# Fitting a nanobody to a putative carbohydrate-binding protein

Exposed strands and loops that mix charged, aromatic and aliphatic side chains pose a chemical problem: a binder must cover the greasy parts while replacing the water it strips from polar groups. Here a nanobody faces such a surface on a putative Actinomadura carbohydrate-binding protein with CBM5 and CBM33 domains; the sequence may represent just one domain. Every structure and outcome comes from a prediction model's assessment of the interface, not from an experiment.

Target sequence: MTAGQSFAISWQFTAAHATTSFRYFLTKDGWDATRPLTRDALELTPFLQQNYNGRPPSGQTTHTGTLPQRHGRHLMLAVWDIADTGNAFYQCSDLDFG

Starting nanobody: QVQLVESGGGLVQAGDSLRLACAASGIDELLLAMGWFRQAPGKEREYIARINFLSGSTYYADSVKGRYTISRDNAKNTAYLQMNSLKPEDTANYYCAALTLSSGTSGGNDFAYWGQGTQVTVSS

Predicted complex (target, then binder):
């Protein structure tokens, strides 16, 4: 992956929920990739946010965006925030920034 | 290894306030959320509050909305439940629960870790 590169993430839902947002986070440069992800290792400002304002997403939903500048291996955390229960769903992906 | 310990329960009078704490130890990864449940004798466990540790967003059951406030201390992996204007019907064993990154990405949204509970008794 390179800085400024377009990326796409697809979700396939068995049950669509009223949704606040989808937020996408990256680990910081210099994070320790040999250990489990901790709070300090994650940049807490999301690099992409897709607001749904209580609407459910389509059964298959794709989000696209632009990756920020990073070096080496990183984790991306995708967070699907549900509007009516305070629950969230999480997906973690490995990225390699060349 | 992950261990949740509730504290702050006790016997109080109707109209009083209590603050419960739930301290999570053994957390070596991202803590995603903590929540509070309660169970009165002969009743089913009731989900009453949740806080998202990434955003601070909160959820409350209608039965406690406006009277209870959940908060967090990210540095201590601790959630607090401020309970105001307590009523005898709030008498219950109060349990905290937690969701970590590994449990959330593998098991969906169910809480993976549970405390032993702390008793709250509200006399009239």
């Amino acid at each position: 992956m390179t800085a400024g590169q377009s990326f796409a993430i697809s979700w396939q839902f068995t049950a669509a929920h009223a949704t606040t947002s989808f937020r996408y986070f990256l680990t910081k440069d210099g994070w320790d990739a040999t250990r489990p992800l901790t709070r300090d290792a994650l940049e807490l400002t999301p690099f992409l946010q897709q607001n749904y304002n209580g609407r459910p997403p389509s059964g298959q939903t794709t989000h696209t965006g632009t990756l920020p500048q990073r070096h080496g291996r990183h984790l991306m955390l995708a967070v699907w925030d549900i509007a009516d229960t305070g629950n969230a769903f999480y997906q973690c992906s490995d990225l390699d920034f060349g | 290894q992950v261990q949740l310990v509730e504290s702050g329960g006790g016997l109080v009078q109707a109209g009083d306030s209590l603050r419960l704490a739930c301290a999570a130890s053994g957390i070596d990864e991202l803590l995603l959320a903590m929540g509070w449940f309660r169970q009165a004798p002969g009743k089913e466990r009731e989900y009453i509050a949740r806080i998202n540790f990434l955003s601070g967003s909160t959820y409350y059951a209608d039965s406690v909305k406006g009277r209870y406030t959940i908060s967090r201390d990210n540095a201590k992996n601790t959630a607090y439940l401020q309970m105001n204007s307590l009523k005898p019907e709030d008498t219950a064993n109060y349990y905290c629960a937690a969701l970590t990154l590994s449990s959330g990405t593998s098991g969906g949204n169910d809480f993976a870790y549970w405390g032993q509970g702390t008793q709250v008794t509200v006399s009239s």

Numbering is sequential along each chain, not by an antibody scheme. Each round makes substitutions in the template, the best nanobody so far, and is compared with it.

## Round 1

What follows from changing serine 57 to arginine, tyrosine 59 to histidine and asparagine 109 to aspartate? Ser57 has no stable contact, Tyr59 rests on target Thr85 and Gly86, and Asn109 meets target Asn87 and Ala88.

The modelled interface improves, making this the template. Arg57 forms a salt bridge with target Asp81 and hydrogen bonds to Thr20 and the Ile82 backbone. His59 bonds to the target's Asp84 and Thr85 backbone, and Asp109 to its Asn87. This polar pairing probably helps, though no substitution can be credited alone.

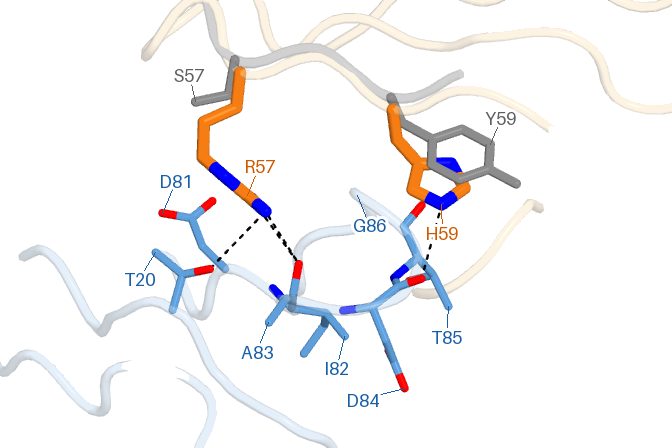
Tyrosine 59 to histidine and serine 57 to arginine near target Asp81, Asp84 and Thr85, with old side chains gray, new ones orange and target residues blue. Each close-up shows one of several predicted models, with close polar atoms joined by dashes; the discussion ignores those that don't recur across predictions.

## Round 2

Glycine 108 grazes target Phe89. Does changing it to serine matter?

The design scores about level, so the template stays. Ser108 finds no lasting partner.

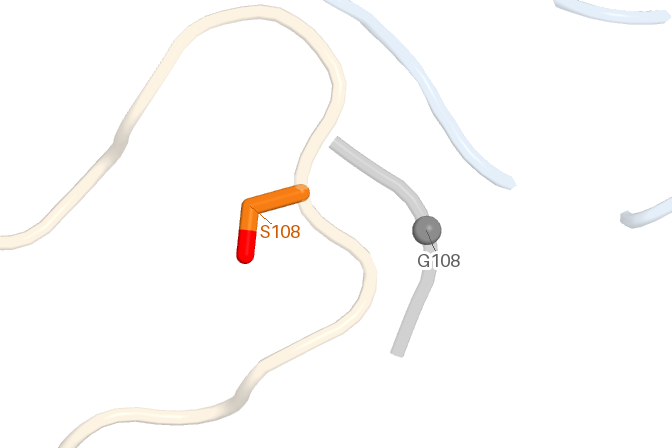
Glycine 108 to serine, with the old binder overlaid on the new pose and no target residue close enough to draw.

## Round 3

How do serine 55 to glycine, arginine 57 to isoleucine, leucine 99 to arginine and leucine 101 to serine fare? Ser55 brushes target Arg23, Arg57 pairs with target Asp81, Leu99 skims target Tyr90, and Leu101 lies against target Leu37.

The calculation disfavors them. Arg99 reaches target Tyr90, but Ile57 merely leans on target Thr20 and Asp81. Losing the salt bridge and hydrogen bonds is a plausible cost.

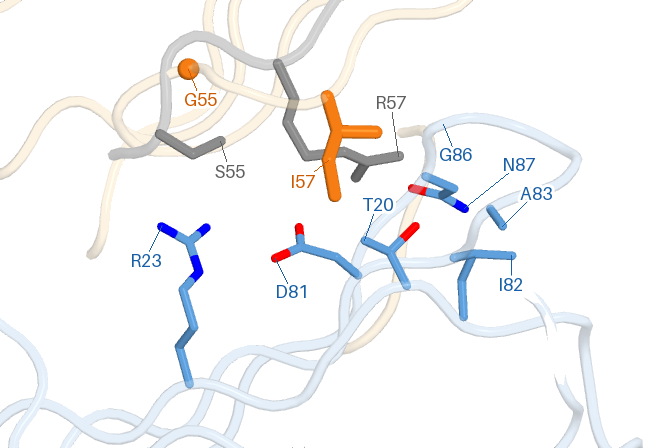
Arginine 57 to isoleucine and serine 55 to glycine, with target Thr20, Arg23 and Asp81.

## Round 4

Glycine 56 has no stable target contact. What does changing it to aspartate do?

The result is a better predicted binder and the new template. Asp56 makes no stable contact either, but nearby Leu54 gains a backbone hydrogen bond to target Arg23 and packing against Phe25. The effect seems indirect, perhaps through the shape of the CDR2 loop.

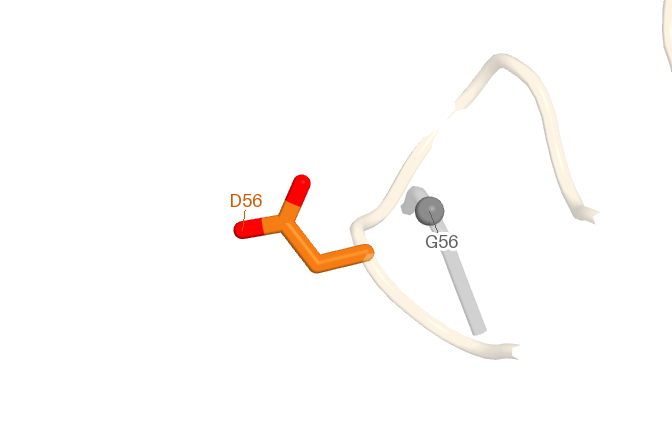
Glycine 56 to aspartate, with no target residue near enough to show.

## Round 5

What about glutamate 29 to isoleucine, asparagine 52 to aspartate, leucine 54 to isoleucine and serine 55 to threonine? Leu54 engages target Arg23 and Phe25. The others touch lightly: Glu29 at target Pro36 to Thr38, Asn52 at target Arg23, Asp81 and Tyr90, and Ser55 at target Arg23.

The design scores far below the template. Ile54 adds hydrophobic contacts but loses the backbone bond, while Asp52 sits near target Asp81, where like charges probably repel.

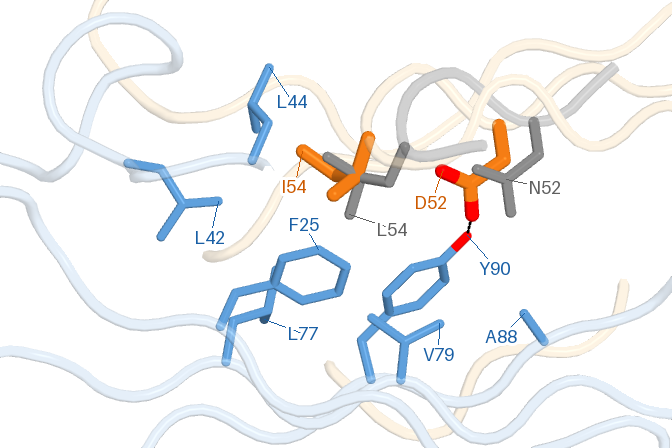
Leucine 54 to isoleucine and asparagine 52 to aspartate, with target Phe25, Leu42, Leu77 and Tyr90.

## Round 6

Leucine 32 sits against target Tyr90. How does changing it to tryptophan turn out?

The modelled interface deteriorates sharply. Trp32 also reaches target Val79 and Ala88, but binder Leu54 and Asp109 lose their hydrogen bonds to target Arg23 and Asn87. The large ring may push the nanobody out of register.

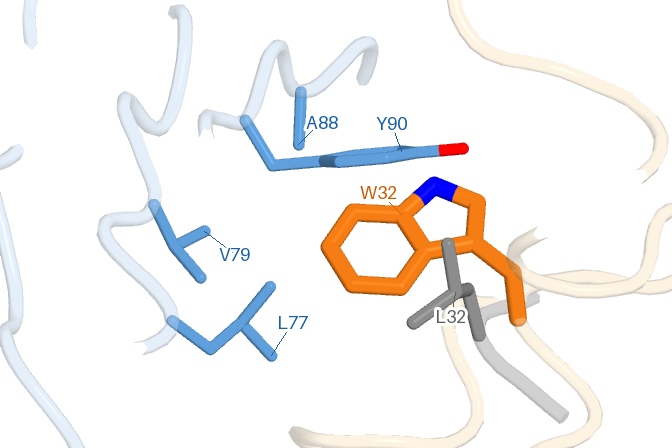
Leucine 32 to tryptophan, with target Leu77, Val79, Ala88 and Tyr90.

## Round 7

What comes of arginine 50 to histidine, asparagine 52 to arginine, leucine 54 to aspartate and histidine 59 to serine? Arg50 bonds to target Asn87, Asn52 skims target Asp81, Leu54 meets target Arg23 and Phe25, and His59 bonds to the target's Asp84 and Thr85 backbone.

This is a poorer predicted binder. Arg52 and Asp54 form salt bridges with target Asp81 and Arg23 respectively, but Arg52 also approaches the positive Arg23. Hydrogen bonds to target Asn87, Ile82 and Asp84 disappear, perhaps outweighing the new pairs.

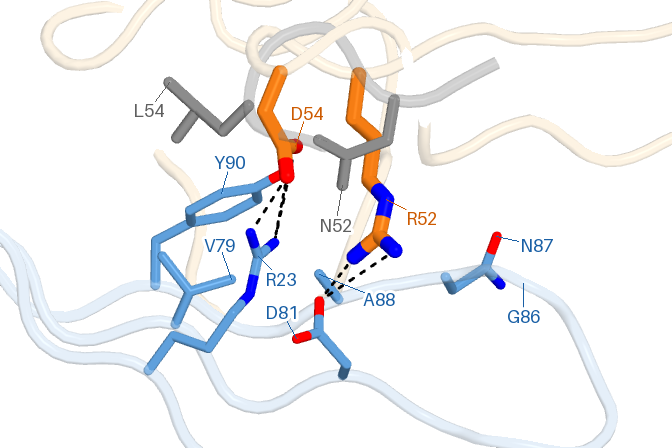
Asparagine 52 to arginine and leucine 54 to aspartate, with target Arg23 and Asp81.

## Round 8

In the current template, Gly108 has no stable contact. What does glycine 108 to serine do here?

The calculation shows no real preference, and the template stands. Ser108 only brushes target Asn87, Ala88 and Phe89.

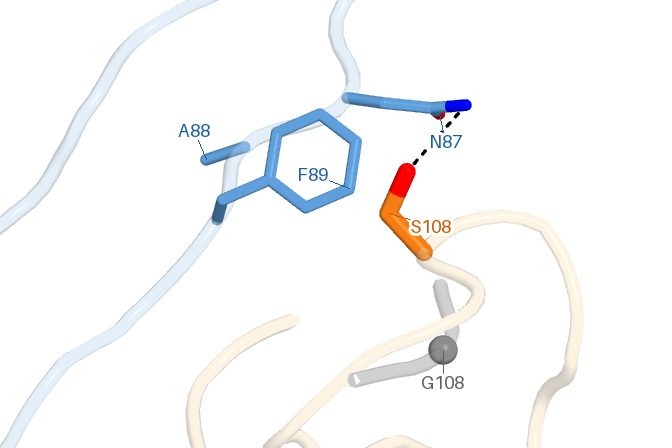
Glycine 108 to serine beside target Asn87, Ala88 and Phe89, with the old binder overlaid on the new pose.

## Round 9

How do leucine 32 to phenylalanine, arginine 50 to glutamine, phenylalanine 53 to aspartate and serine 55 to glutamate perform? The original residues meet target Tyr90, Asn87, Arg39 and, faintly, Arg23, respectively.

They are strongly disfavored by the calculation. Asp53 pairs with target Arg39 and Glu55 with target Arg23, yet Leu54 loses its backbone bond. Exposed salt bridges may repay little of the cost of shedding water, and Phe32 may crowd the interface.

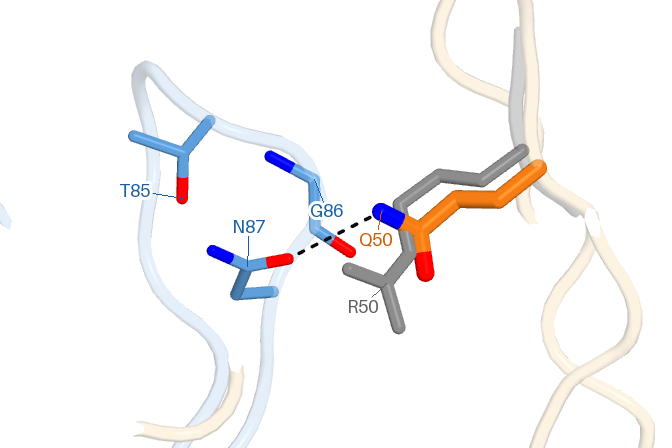
Arginine 50 to glutamine, with target Thr85, Gly86 and Asn87.

## Round 10

Leu54 touches target Phe25 and bonds through its backbone to Arg23. What does leucine 54 to isoleucine do alone?

It scores below the template. Ile54 keeps the Phe25 contact but loses the hydrogen bond. Branching next to the backbone may shift the loop, suggesting that shape matters here as well as hydrophobicity.

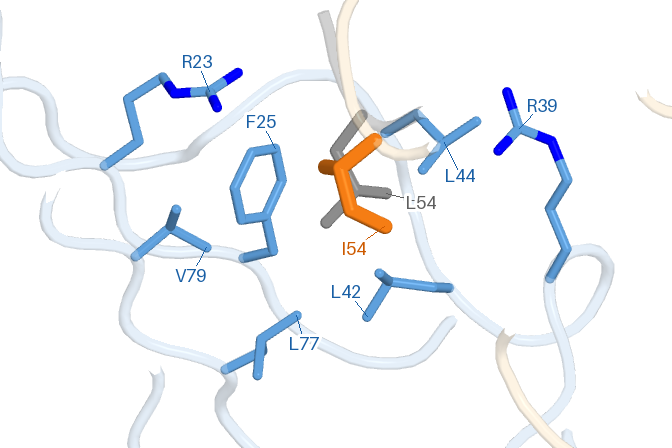
Leucine 54 to isoleucine, with target Arg23, Phe25, Leu42 and Leu77.

## Round 11

What results from glutamate 29 to aspartate, phenylalanine 53 to tryptophan, arginine 57 to serine and histidine 59 to tyrosine? Glu29 skims the target's Leu37 loop, Phe53 bonds through its backbone to target Arg39, and Arg57 and His59 hold the target's Asp81 to Gly86 stretch.

The modelled interface deteriorates. Asp29 and Trp53 preserve the old contacts, but Ser57 hardly reaches target Asp81 and Tyr59 packs without hydrogen bonding, which likely explains the decline.

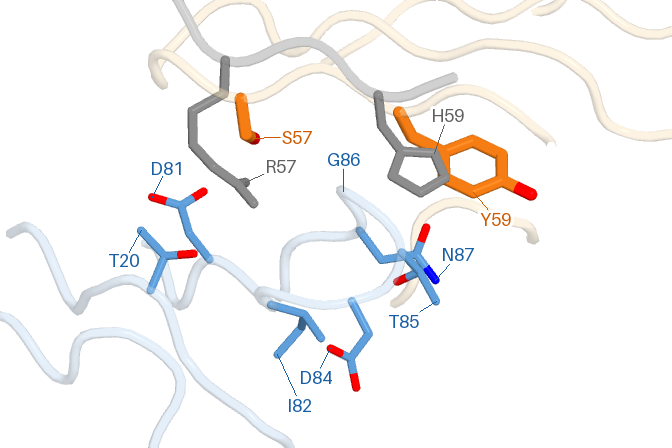
Histidine 59 to tyrosine and arginine 57 to serine, with target Asp81, Asp84, Thr85 and Gly86.

## Round 12

Where do leucine 54 to tryptophan, arginine 57 to tyrosine and aspartate 109 to glutamine lead? The original residues make polar contacts with target Arg23, Asp81 and Asn87, respectively.

The design is a much poorer predicted binder. Trp54 spreads across target Phe25, Leu42, Leu77 and Val79, Tyr57 keeps the bond to target Ile82, and Gln109 meets target Phe89. The original polar links to Arg23, Asp81 and Asn87 vanish, and extra packing apparently cannot compensate.

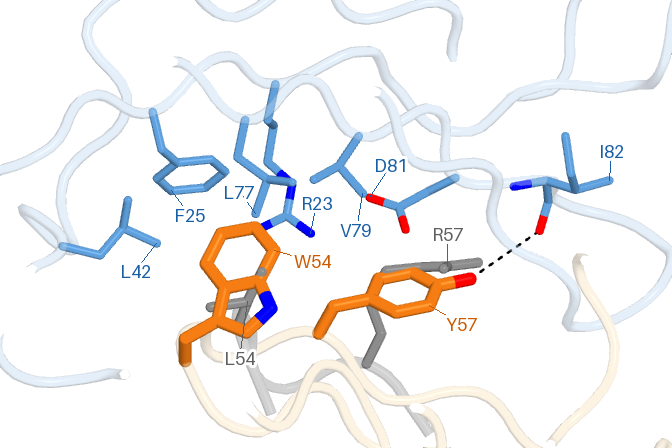
Leucine 54 to tryptophan and arginine 57 to tyrosine, with target Phe25, Leu77, Asp81 and Ile82.

## Round 13

What is the effect of glutamate 29 to tyrosine, histidine 59 to threonine and leucine 101 to tyrosine? Glu29 grazes target Pro36 to Thr38, His59 bonds to the target's Asp84 and Thr85 backbone, and Leu101 covers target Leu37.

The calculation disfavors this combination. Tyr29 settles on target Pro36 and Tyr101 reaches target Cys92, but Thr59 touches only target Gly86, perhaps being too short to replace histidine.

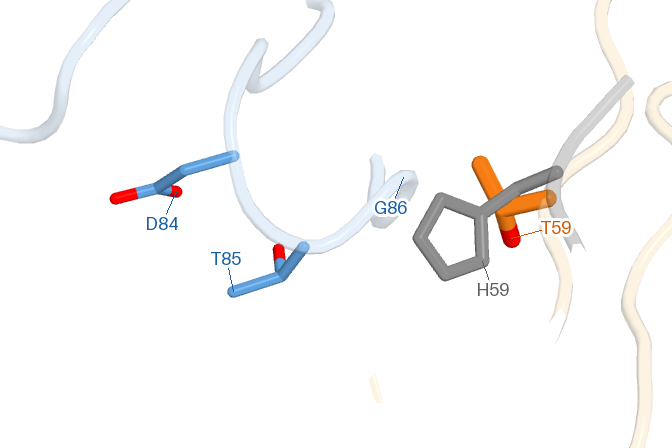
Histidine 59 to threonine, with target Asp84, Thr85 and Gly86.

## Round 14

How do phenylalanine 53 to aspartate, leucine 99 to valine, leucine 101 to phenylalanine and glycine 104 to leucine compare? Phe53 bonds to target Arg39, Leu101 rests on target Leu37, and Leu99 and Gly104 brush target Tyr90.

They score well below the template. Asp53 trades the backbone bond for a salt bridge, Phe101 extends to target Cys92, and Leu104 meets target Tyr90. Added bulk in CDR3 or the lost ring at 53 could be responsible.

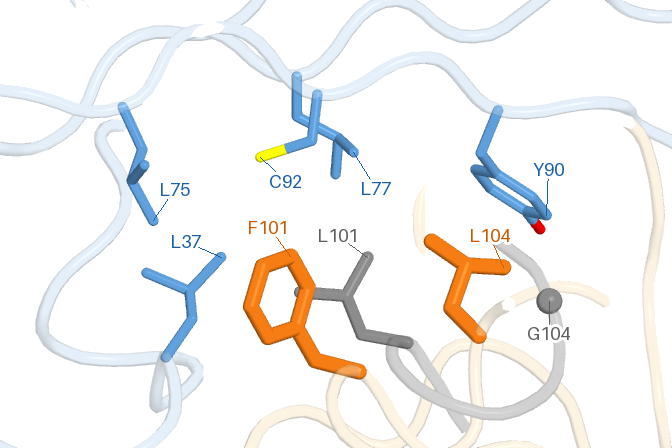
Leucine 101 to phenylalanine and glycine 104 to leucine, with target Leu37, Tyr90 and Cys92.

## Round 15

What happens with leucine 32 to phenylalanine, leucine 54 to tyrosine, serine 55 to asparagine and glycine 104 to serine? Leu32 and, faintly, Gly104 touch target Tyr90; Leu54 and, faintly, Ser55 touch target Arg23.

The modelled interface deteriorates severely. The model cannot place this nanobody reliably, so contacts offer no explanation, although rings at 32 and 54 also accompany earlier declines.

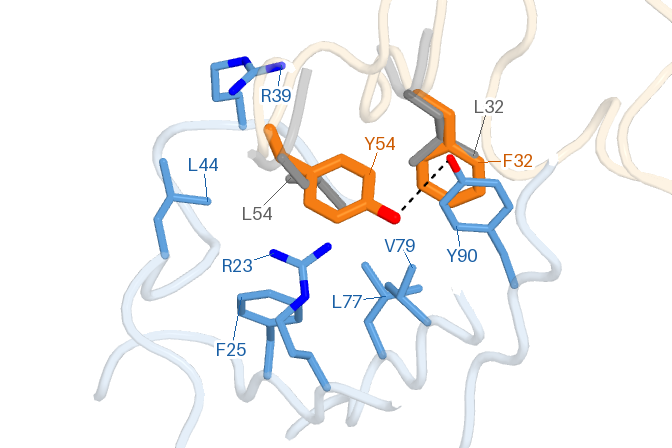
Leucine 54 to tyrosine and leucine 32 to phenylalanine, with target Arg23, Phe25 and Tyr90.

## Round 16

What do glutamate 29 to aspartate, leucine 99 to valine, threonine 105 to serine and glycine 108 to serine produce? Glu29 skims the target's Leu37 loop, Leu99 grazes target Tyr90, Thr105 presses against that ring, and Gly108 has no stable partner.

The design scores above the template and replaces it. Asp29 remains peripheral, Val99 and Ser105 lose contact, Ser108 rests on target Phe89, and binder Gly107 and Asn52 gain hydrogen bonds to target Tyr90. Smaller side chains may let CDR3 settle against this strand. Ser108 alone makes little difference, and the other contributions cannot be separated.

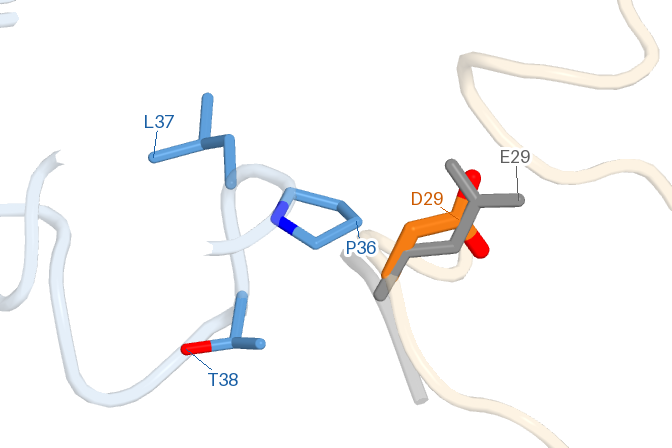
Glutamate 29 to aspartate, with target Pro36, Leu37 and Thr38.

## Round 17

How do leucine 30 to valine, arginine 50 to glutamine, serine 55 to aspartate and arginine 57 to aspartate fare? Leu30 pairs its backbone with target Leu37, Arg50 bonds to target Asn87, Ser55 brushes target Arg23, and Arg57 bridges to target Asp81.

The calculation strongly disfavors them and yields no dependable pose. Contacts cannot show why, but an acid at 57 would be expected to repel target Asp81.

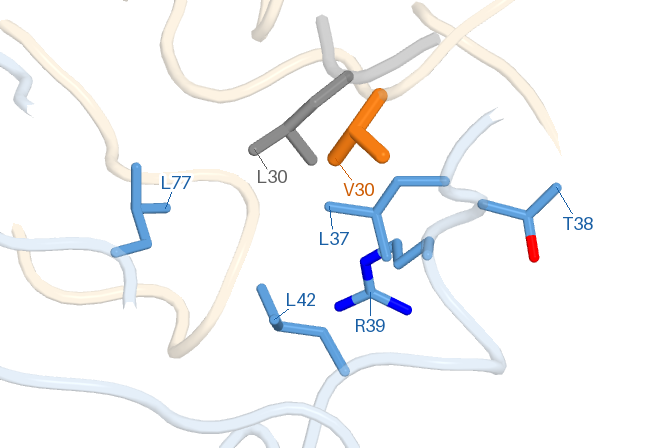
Leucine 30 to valine, with target Leu37, Thr38 and Arg39.

## What the predictions favor

The best design comes from round 16 and retains the substitutions of rounds 1 and 4. It scores far above the starting nanobody, with a confidently modelled interface.

Final nanobody: QVQLVESGGGLVQAGDSLRLACAASGIDDLLLAMGWFRQAPGKEREYIARINFLSDRTHYADSVKGRYTISRDNAKNTAYLQMNSLKPEDTANYYCAAVTLSSGSSGSDDFAYWGQGTQVTVSS

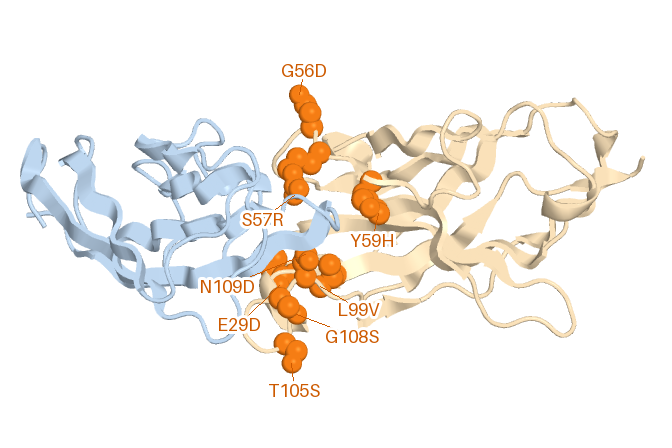
The final complex, with the target pale blue, the binder pale orange and side chains that differ from the start as orange spheres.

The predictions favor polar partners along the target's Asp81 to Asn87 stretch: a long, positive Arg57 for Asp81, His59 over Thr85 and Gly86, and Arg50 and Asp109 bonding to Asn87. Backbone hydrogen bonds also carry the interface, linking binder Leu30, Phe53, Leu54, Gly107 and Asp109 to target Leu37, Arg39, Arg23, Tyr90 and Ala88, respectively. Aspartate is favored over glycine at binder position 56, apparently indirectly.

Moderate size suits the hydrophobic contacts, with binder Leu32 on target Tyr90, Leu30 and Leu101 on target Leu37, and small residues at binder positions 105 and 108. The clearest things to avoid are tryptophan at 32 and isoleucine at 54. On evidence from combined substitutions, the predictions also disfavor rings at 54 or 101, acids at 52, 53 or 55, and removing Arg57. Extra packing or salt bridges bring no predicted gain here when they displace the existing polar network.